# Nanobody variants against LuxU

The target is the Vibrio phosphorelay protein LuxU: MKAVVNTDKIDELSRDIGEENLPMLFSIFIGELVDYAEALANGPTEQSEAEEQLKAISHSLKSSAASFGAERLCEFATRLDARYKTGEPINTDENRETMITCLHITKDEFIKLTE

The starting nanobody, numbered sequentially along its chain: EVQLVESGGGLVQPGGSLTLSCAASGFTFSTSNFAWYRQAPGKKRELVAYINSGGRTNYMDSVKGRFTISRDNAKNSVYLQMNSLRAEDTAVYYCAKLPTPSSALLLFGDLYWGQGTLVTVSS

Co-folded model of the target and the binder:
């Protein structure tokens, strides 16, 4: 199982953008994670809408989680995005629950990084 | 073509106020995210304020309570209301569009830059 956060990636980000910008970027990322978790928890009941929602979130997180070194979240989002691209349905209760759990775990770790 | 045009900069005394505007064109405004950056001579760019397509905002610590980012989807415009201005706020301010379809991309990575507008805070 991947680590929740890759601290080497955080160090690289700090060097690339400057330490002064990290707190704001972390707060933006935390807000994104909260918004996605709420969207999935309150999501549409119609299967095709729920499928599109989970696909859109997975695709977005593939990029943002990679950028922040959120490796566990990135791995799961990448797996769902790849399955969708091959035509496999991804919206299952198991996948939604796993994504919501991973979003919360990642959020909590990034909150600790801002403390 | 993506265009971002900043305006509203000028010379102001400490404690004064300014409103910066960013007129956007060449893309779908309502689904885009925006930020204000600033750069003073000899210093790195700082990420000042961020607003997503849903209206969630974030600010750098030193401007919280003094600056307000907002958007008007009908006018395709982003604003930065700056109050209680200080000498350290002197910089060129830039409006940036955050890339889509990944609304969650980092503000710093794939940015579209405006021309900038100069704010000078001088006693």
């Amino acid at each position: 199982m991947k680590a929740v956060v890759n601290t080497d990636k955080i160090d690289e980000l700090s060097r690339d953008i400057g330490e002064e910008n990290l707190p704001m970027l972390f707060s933006i990322f935390i807000g994104e994670l909260v918004d996605y978790a709420e969207a999935l928890a309150n999501g549409p009941t119609e299967q095709s809408e729920a499928e599109e929602q989970l696909k859109a979130i997975s695709h977005s997180l593939k990029s943002s989680a990679a950028s922040f070194g959120a490796e566990r979240l990135c791995e799961f989002a990448t797996r769902l995005d790849a399955r969708y691209k091959t035509g496999e349905p991804i919206n299952t209760d198991e996948n939604r629950e796993t994504m919501i759990t991973c979003l919360h775990i990642t959020k909590d770790e990034f909150i600790k990084l801002t403390e | 073509e993506v265009q971002l045009v900043e305006s509203g900069g000028g010379l102001v005394q400490p404690g004064g106020s300014l409103t910066l505007s960013c007129a956007a064109s060449g893309f779908t405004f309502s689904t885009s995210n925006f930020a204000w950056y600033r750069q003073a001579p000899g210093k790195k760019r700082e990420l000042v304020a961020y607003i997503n397509s849903g209206g969630r905002t974030n600010y750098m610590d030193s401007v919280k309570g003094r600056f307000t980012i907002s958007r008007d989807n009908a006018k395709n415009s982003v604003y930065l209301q700056m109050n209680s201005l200080r000498a350290e706020d002197t910089a060129v301010y830039y409006c940036a569009k955050l890339p889509t379809p990944s609304s969650a991309l980092l503000l710093f990575g794939d940015l579209y830059w405006g021309q900038g507008t100069l704010v000078t805070v001088s006693s």

All structures and binding outcomes here are computed predictions, not measurements.

## Round 1

Mutating the starting nanobody with Y59M and S103E gives a predicted loss. Binder position 59, in CDR2, only grazes target M24 as either tyrosine or methionine, and position 103, in CDR3, has no stable partner before or after. The contacts do not explain the loss. The starting design remains the template, the best design so far, on which the next mutations are made.

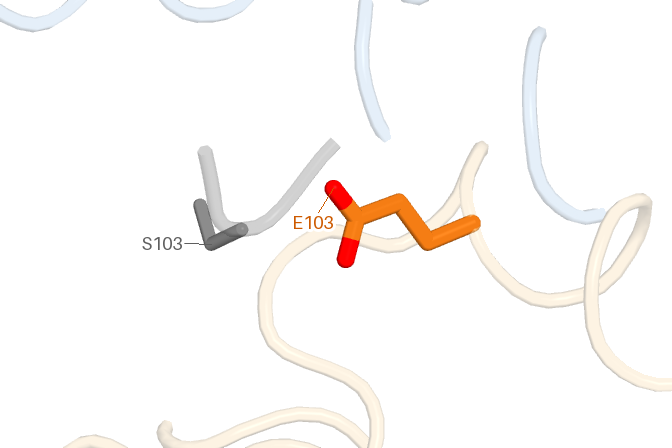
S103E, with the old side chain gray and the new one orange; target residues, blue in close-ups, are too distant to appear. Throughout, dashed lines are the polar contacts of just the one model drawn; the text goes by what most predictions agree on, which may be fewer bonds.

## Round 2

With R56S and S102R, predicted affinity is much lower. In the template, R56 of CDR2 rests against target G31 and forms a salt bridge with target D35, while binder S102 brushes target S63. The variant cannot be placed reliably on LuxU. Serine cannot keep the salt bridge, and arginine may be too large for position 102, so either mutation could be responsible.

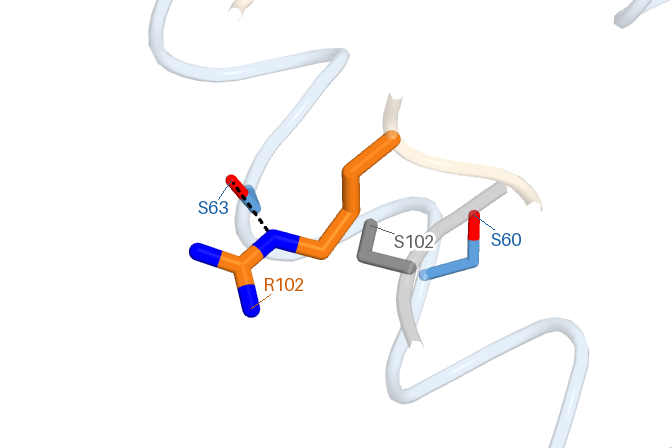
S102R beside target S60 and S63.

## Round 3

The pair S103G and L107G is computed to be unfavorable. Neither original CDR3 residue holds a steady contact. Afterward the binder shifts, with G103 skimming target S64 and S67 and binder position 107 still unengaged. Glycine frees the backbone, so a more flexible loop may be the cost.

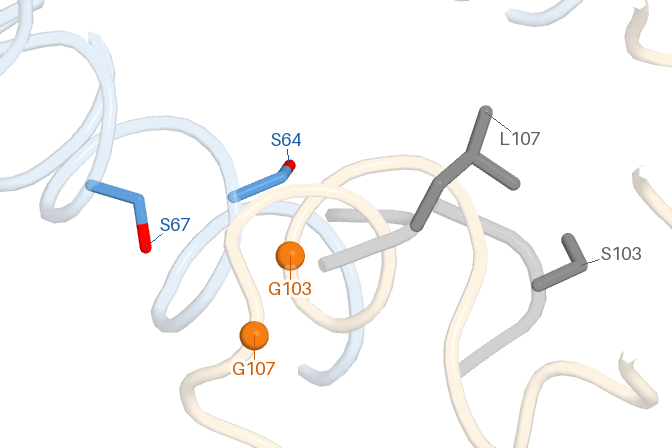
S103G and L107G near target S64 and S67, with the old binder overlaid on the new pose.

## Round 4

R56L with N58E brings a large predicted loss. The template's N58 hydrogen-bonds to target S27 and lies against target I28, whereas the variant has no dependable pose. Leucine cannot replace the salt bridge of binder R56, and glutamate adds negative charge near a helix carrying target E32 and D35, which plausibly compounds the damage.

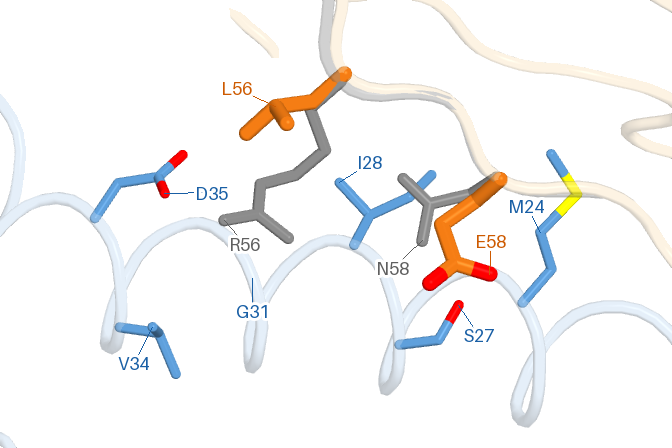
R56L and N58E on the earlier pose, with target S27, I28, G31 and D35.

## Round 5

Four CDR3 mutations, S102R, L105S, L106V and F108Y, are together computed to be strongly unfavorable. In the template, L106 sits against target S67 and F68, and binder F108 against target I17; binder S102 and L105 make little or no contact. The variant's placement is uncertain. A more polar loop may suit this largely hydrophobic surface poorly, but no single mutation can be blamed.

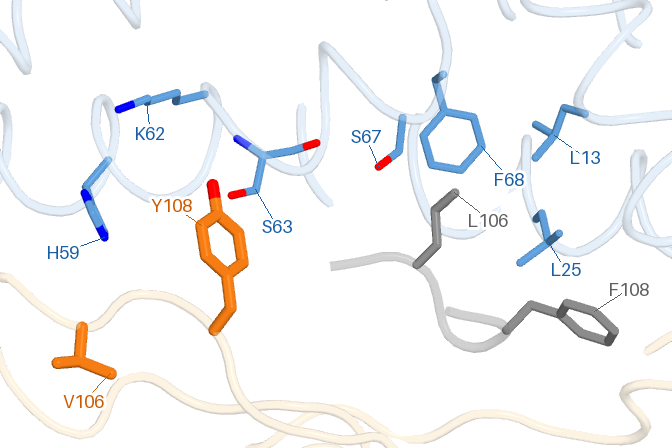
L106V and F108Y on the earlier pose, with target residues including L13, L25, S67 and F68.

## Round 6

Predicted affinity is far lower after A104R and L107R. Neither position engages LuxU steadily in the template, yet no convincing complex emerges for the variant. One inference is that a position without contacts can still lack room for a long, charged side chain. The starting design is still the template.

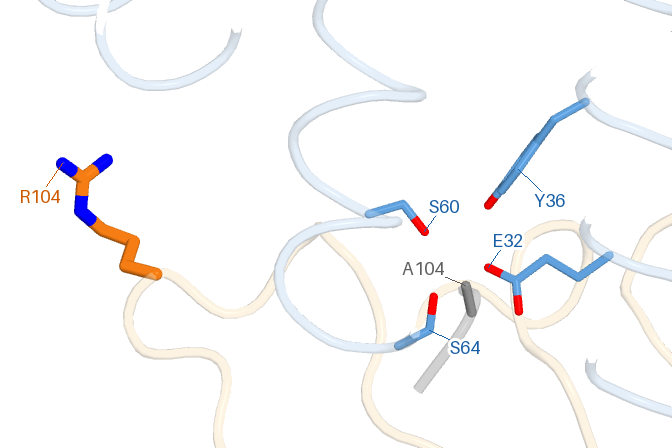
A104R on the earlier pose, with target E32, Y36, S60 and S64.

## Round 7

R56K and N58M produce a predicted loss. Binder K56 keeps the positive charge but loses hold of target G31 and D35, suggesting that arginine's reach and shape matter. Binder M58 lies against target S27 and I28 without the former hydrogen bond. A new hydrogen bond from framework K44 to the backbone of target R15 apparently does not compensate.

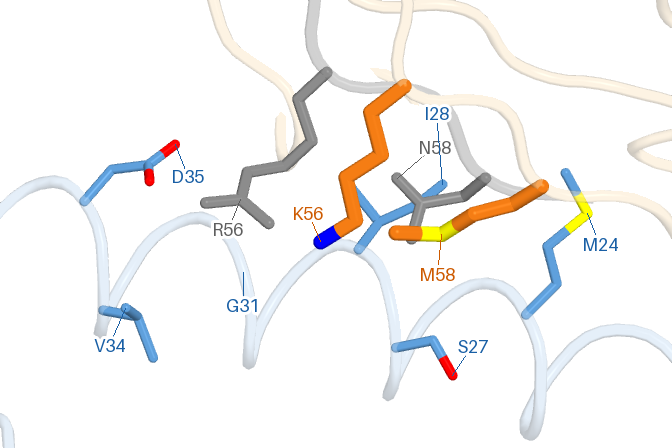
R56K and N58M facing target S27, I28, G31 and D35.

## Round 8

L98Q, P101G, L105A and L111I produce a predicted gain. None of the original CDR3 residues has a stable contact. Now binder A105 meets target F68 and binder G101 brushes target S63, while binder Q98 and I111 stay unengaged. Smaller residues may let the loop settle closer, though the credit belongs to the whole set. This variant becomes the template.

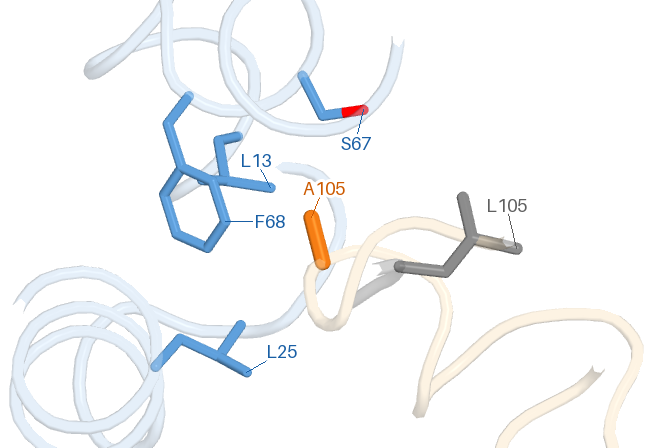
L105A with target L13, L25, S67 and F68.

## Round 9

Adding P99E and G101P, which restores the earlier proline, is computed to be favorable. Binder position 99 remains without a partner, and position 101 trades a glancing contact with target S63 for one with target E32.

The larger changes are nearby, as the pose shifts. Binder S102 now hydrogen-bonds to the backbone of target S60, and the backbone of binder S103 bonds to target E32, while some packing against target M24, D35 and S64 is lost. Moving the proline may reshape the loop to allow these bonds. Both mutations join the template.

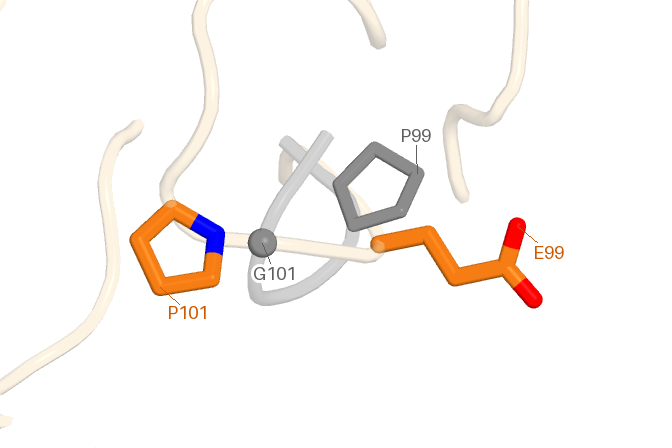
P99E and G101P, with no target residue close enough to draw.

## Round 10

S102K and F108L leave predicted affinity much lower. Binder K102 loses the serine's hydrogen bond and packing with target S60. Binder L108 reaches target I17, but binder L107 leaves target S67 and F68. New hydrogen bonds to target N21 and G31 appear not to offset these CDR3 losses.

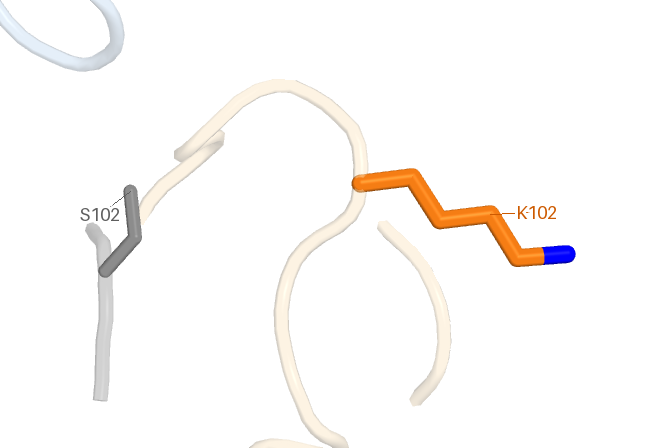
S102K, with no target residue within drawing distance.

## Round 11

The combination of S103G and A104S is computed to be highly unfavorable. The template's S103 bonds to target E32 through both backbone and side chain, whereas glycine only skims it. In a shifted pose, binder S104 takes over those bonds and meets target F29 and F68. However, binder L106 comes away from target L25 and I28, and binder L107 from target S67. Satisfying the glutamate seems insufficient when the leucines are displaced.

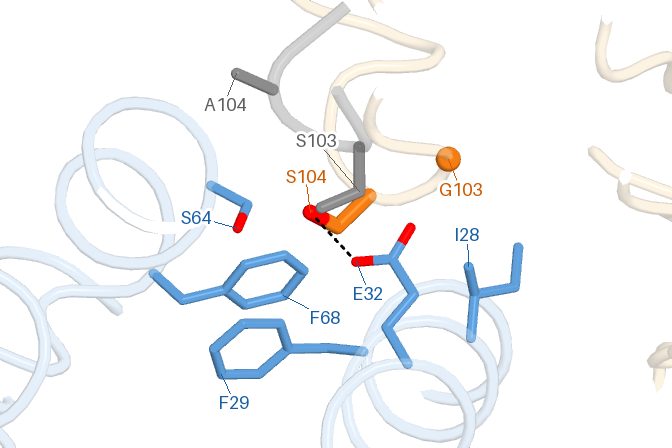
S103G and A104S among target I28, F29, E32, S64 and F68.

## Round 12

For P101D with S103R, the result is a large predicted loss. Binder R103 bonds to target S67 instead of E32, and binder D101 only grazes target S60. Binder S102 loses its bond to target S60, and binder A104 leaves target S63 and S64. Although binder F108 gains target L13 and I17, the loop's polar fit seems to matter more.

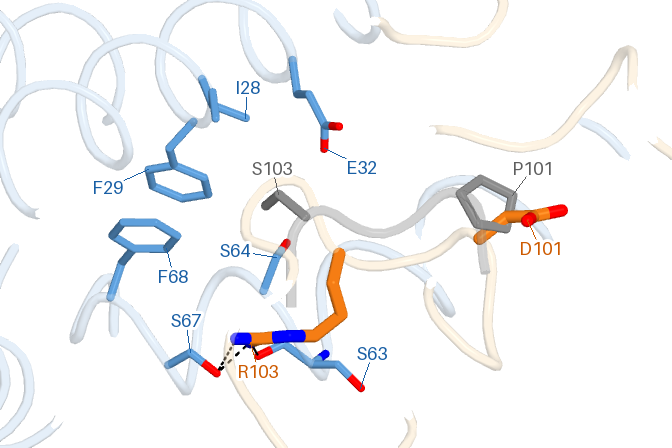
P101D and S103R with target residues including E32, S63, S64 and S67.

## Round 13

After R56A and S103K, predicted affinity is far lower. No reliable pose is found. The mutations remove the binder side chains that pair with target D35 and E32, probably weakening CDR2 and CDR3 together. Lysine might seem a natural partner for glutamate, but it does not rescue this variant.

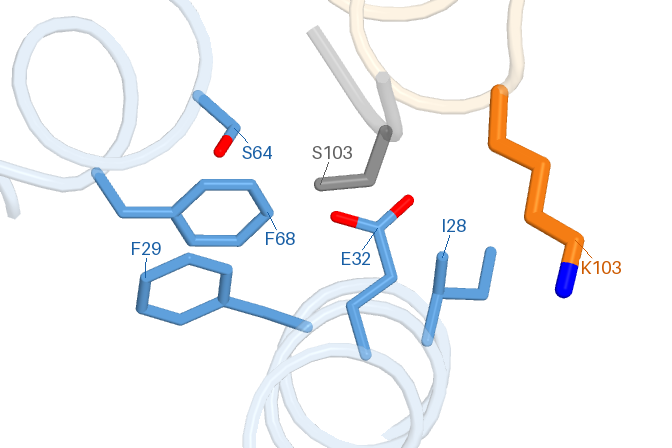
S103K beside target I28, F29, E32, S64 and F68.

## Round 14

R56G and N58V are computed to be unfavorable. Binder G56 gives up both the packing against target G31 and the salt bridge to target D35. Binder V58 touches target M24, S27 and I28, but its side chain cannot hydrogen-bond. As in round 7, added nonpolar contact appears a poor exchange for the polar bonds of CDR2.

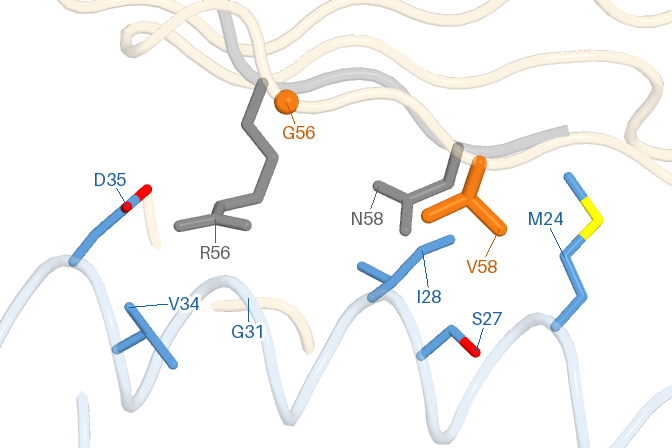
R56G and N58V with target M24, S27, I28, G31 and D35.

## Round 15

Introducing Y50R and L107E causes a steep predicted loss. The template's Y50 rests on target I28, and its L107 now nestles among target L13, L25, S67 and F68. The variant has no trustworthy placement, plausibly because both mutations put charge against mostly hydrophobic surfaces. The round 9 design remains the template.

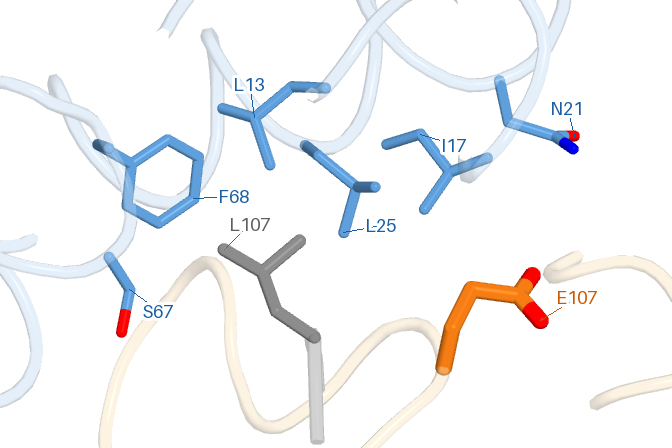
L107E on the earlier pose, with target L13, I17, N21, L25, S67 and F68.

## Round 16

With F108S and the reversion I111L, predicted affinity is higher. The template's F108 only brushes target S67, and neither new residue makes a lasting contact. Elsewhere, binder R56 regains packing against target D35, and binder S102 adds a hydrogen bond to the backbone of target S64. The benefit looks indirect, perhaps through a better-seated loop. Both mutations are carried forward.

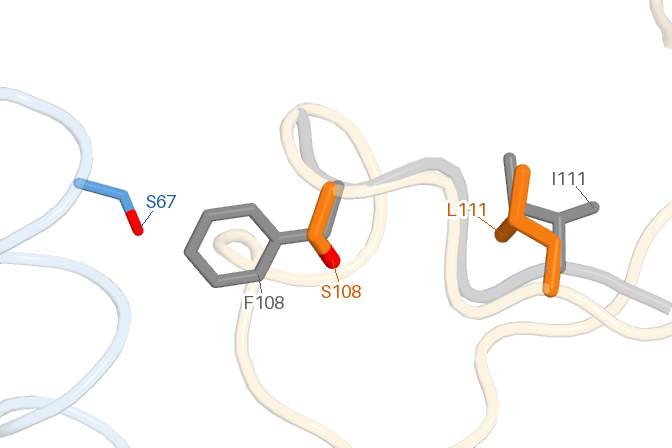
F108S and I111L with target S67.

## Round 17

N58T and P101M leave predicted affinity about the same. Binder T58 lies against target M24 and I28 but loses the hydrogen bonds to target S27, and binder R56 packs less against target D35. Binder M101 makes fuller contact with target Y36 and S60 than proline does. These effects may cancel, and the template is kept.

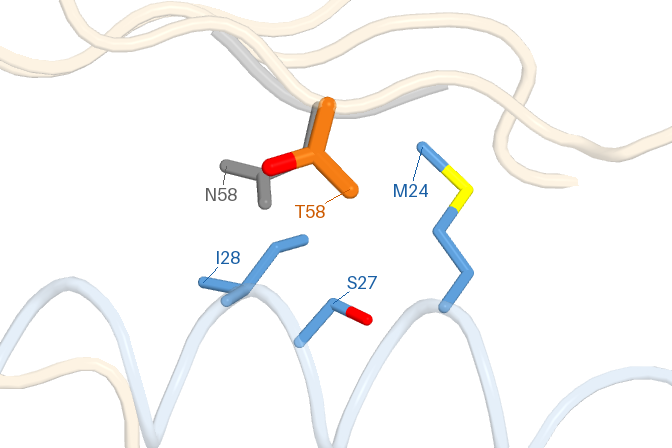
N58T beside target M24, S27 and I28.

## What LuxU wants from a binder

The best design comes from round 16. It differs from the start by L98Q, P99E, L105A and F108S, with much higher predicted affinity and a confidently modelled interface.

Its sequence: EVQLVESGGGLVQPGGSLTLSCAASGFTFSTSNFAWYRQAPGKKRELVAYINSGGRTNYMDSVKGRFTISRDNAKNSVYLQMNSLRAEDTAVYYCAKQETPSSAALLSGDLYWGQGTLVTVSS

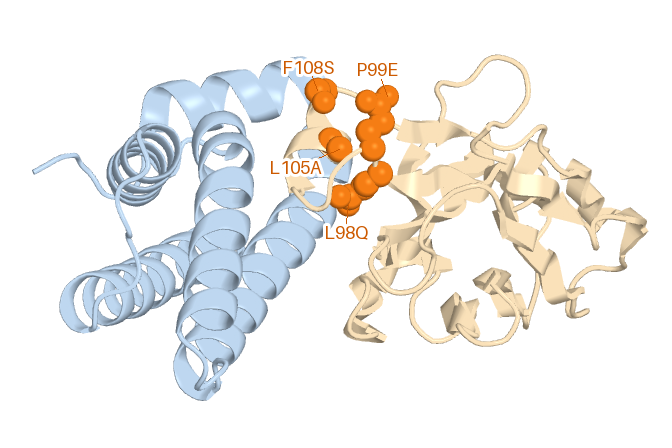
The final complex, with LuxU pale blue, the nanobody pale orange and side chains that differ from the start as orange spheres.

Every round changes several residues, so preferences at single positions are inferences. In CDR2, the predictions favor arginine at 56 for target D35, which also accepts a hydrogen bond from binder N52. Asparagine at binder position 58 suits target S27, although threonine is tolerated alongside P101M. Binder Y50 and framework L47 supply nonpolar cover for target I28 and M24, respectively.

In CDR3, the predictions favor small residues followed by hydrophobic ones. Binder S102 bonds to the backbone of target S60 and S64, binder S103 bonds to target E32, and binder A104 fits against target S63 and S64. Binder L106 covers target L25 and I28, while binder L107 occupies the patch formed by target L13, I17, L25, S67 and F68. Binder positions 105 and 108 need no bulk in this arrangement.

The predictions disfavor variants that replace binder R56, put long charged side chains at 102 to 104, or place charge at 107.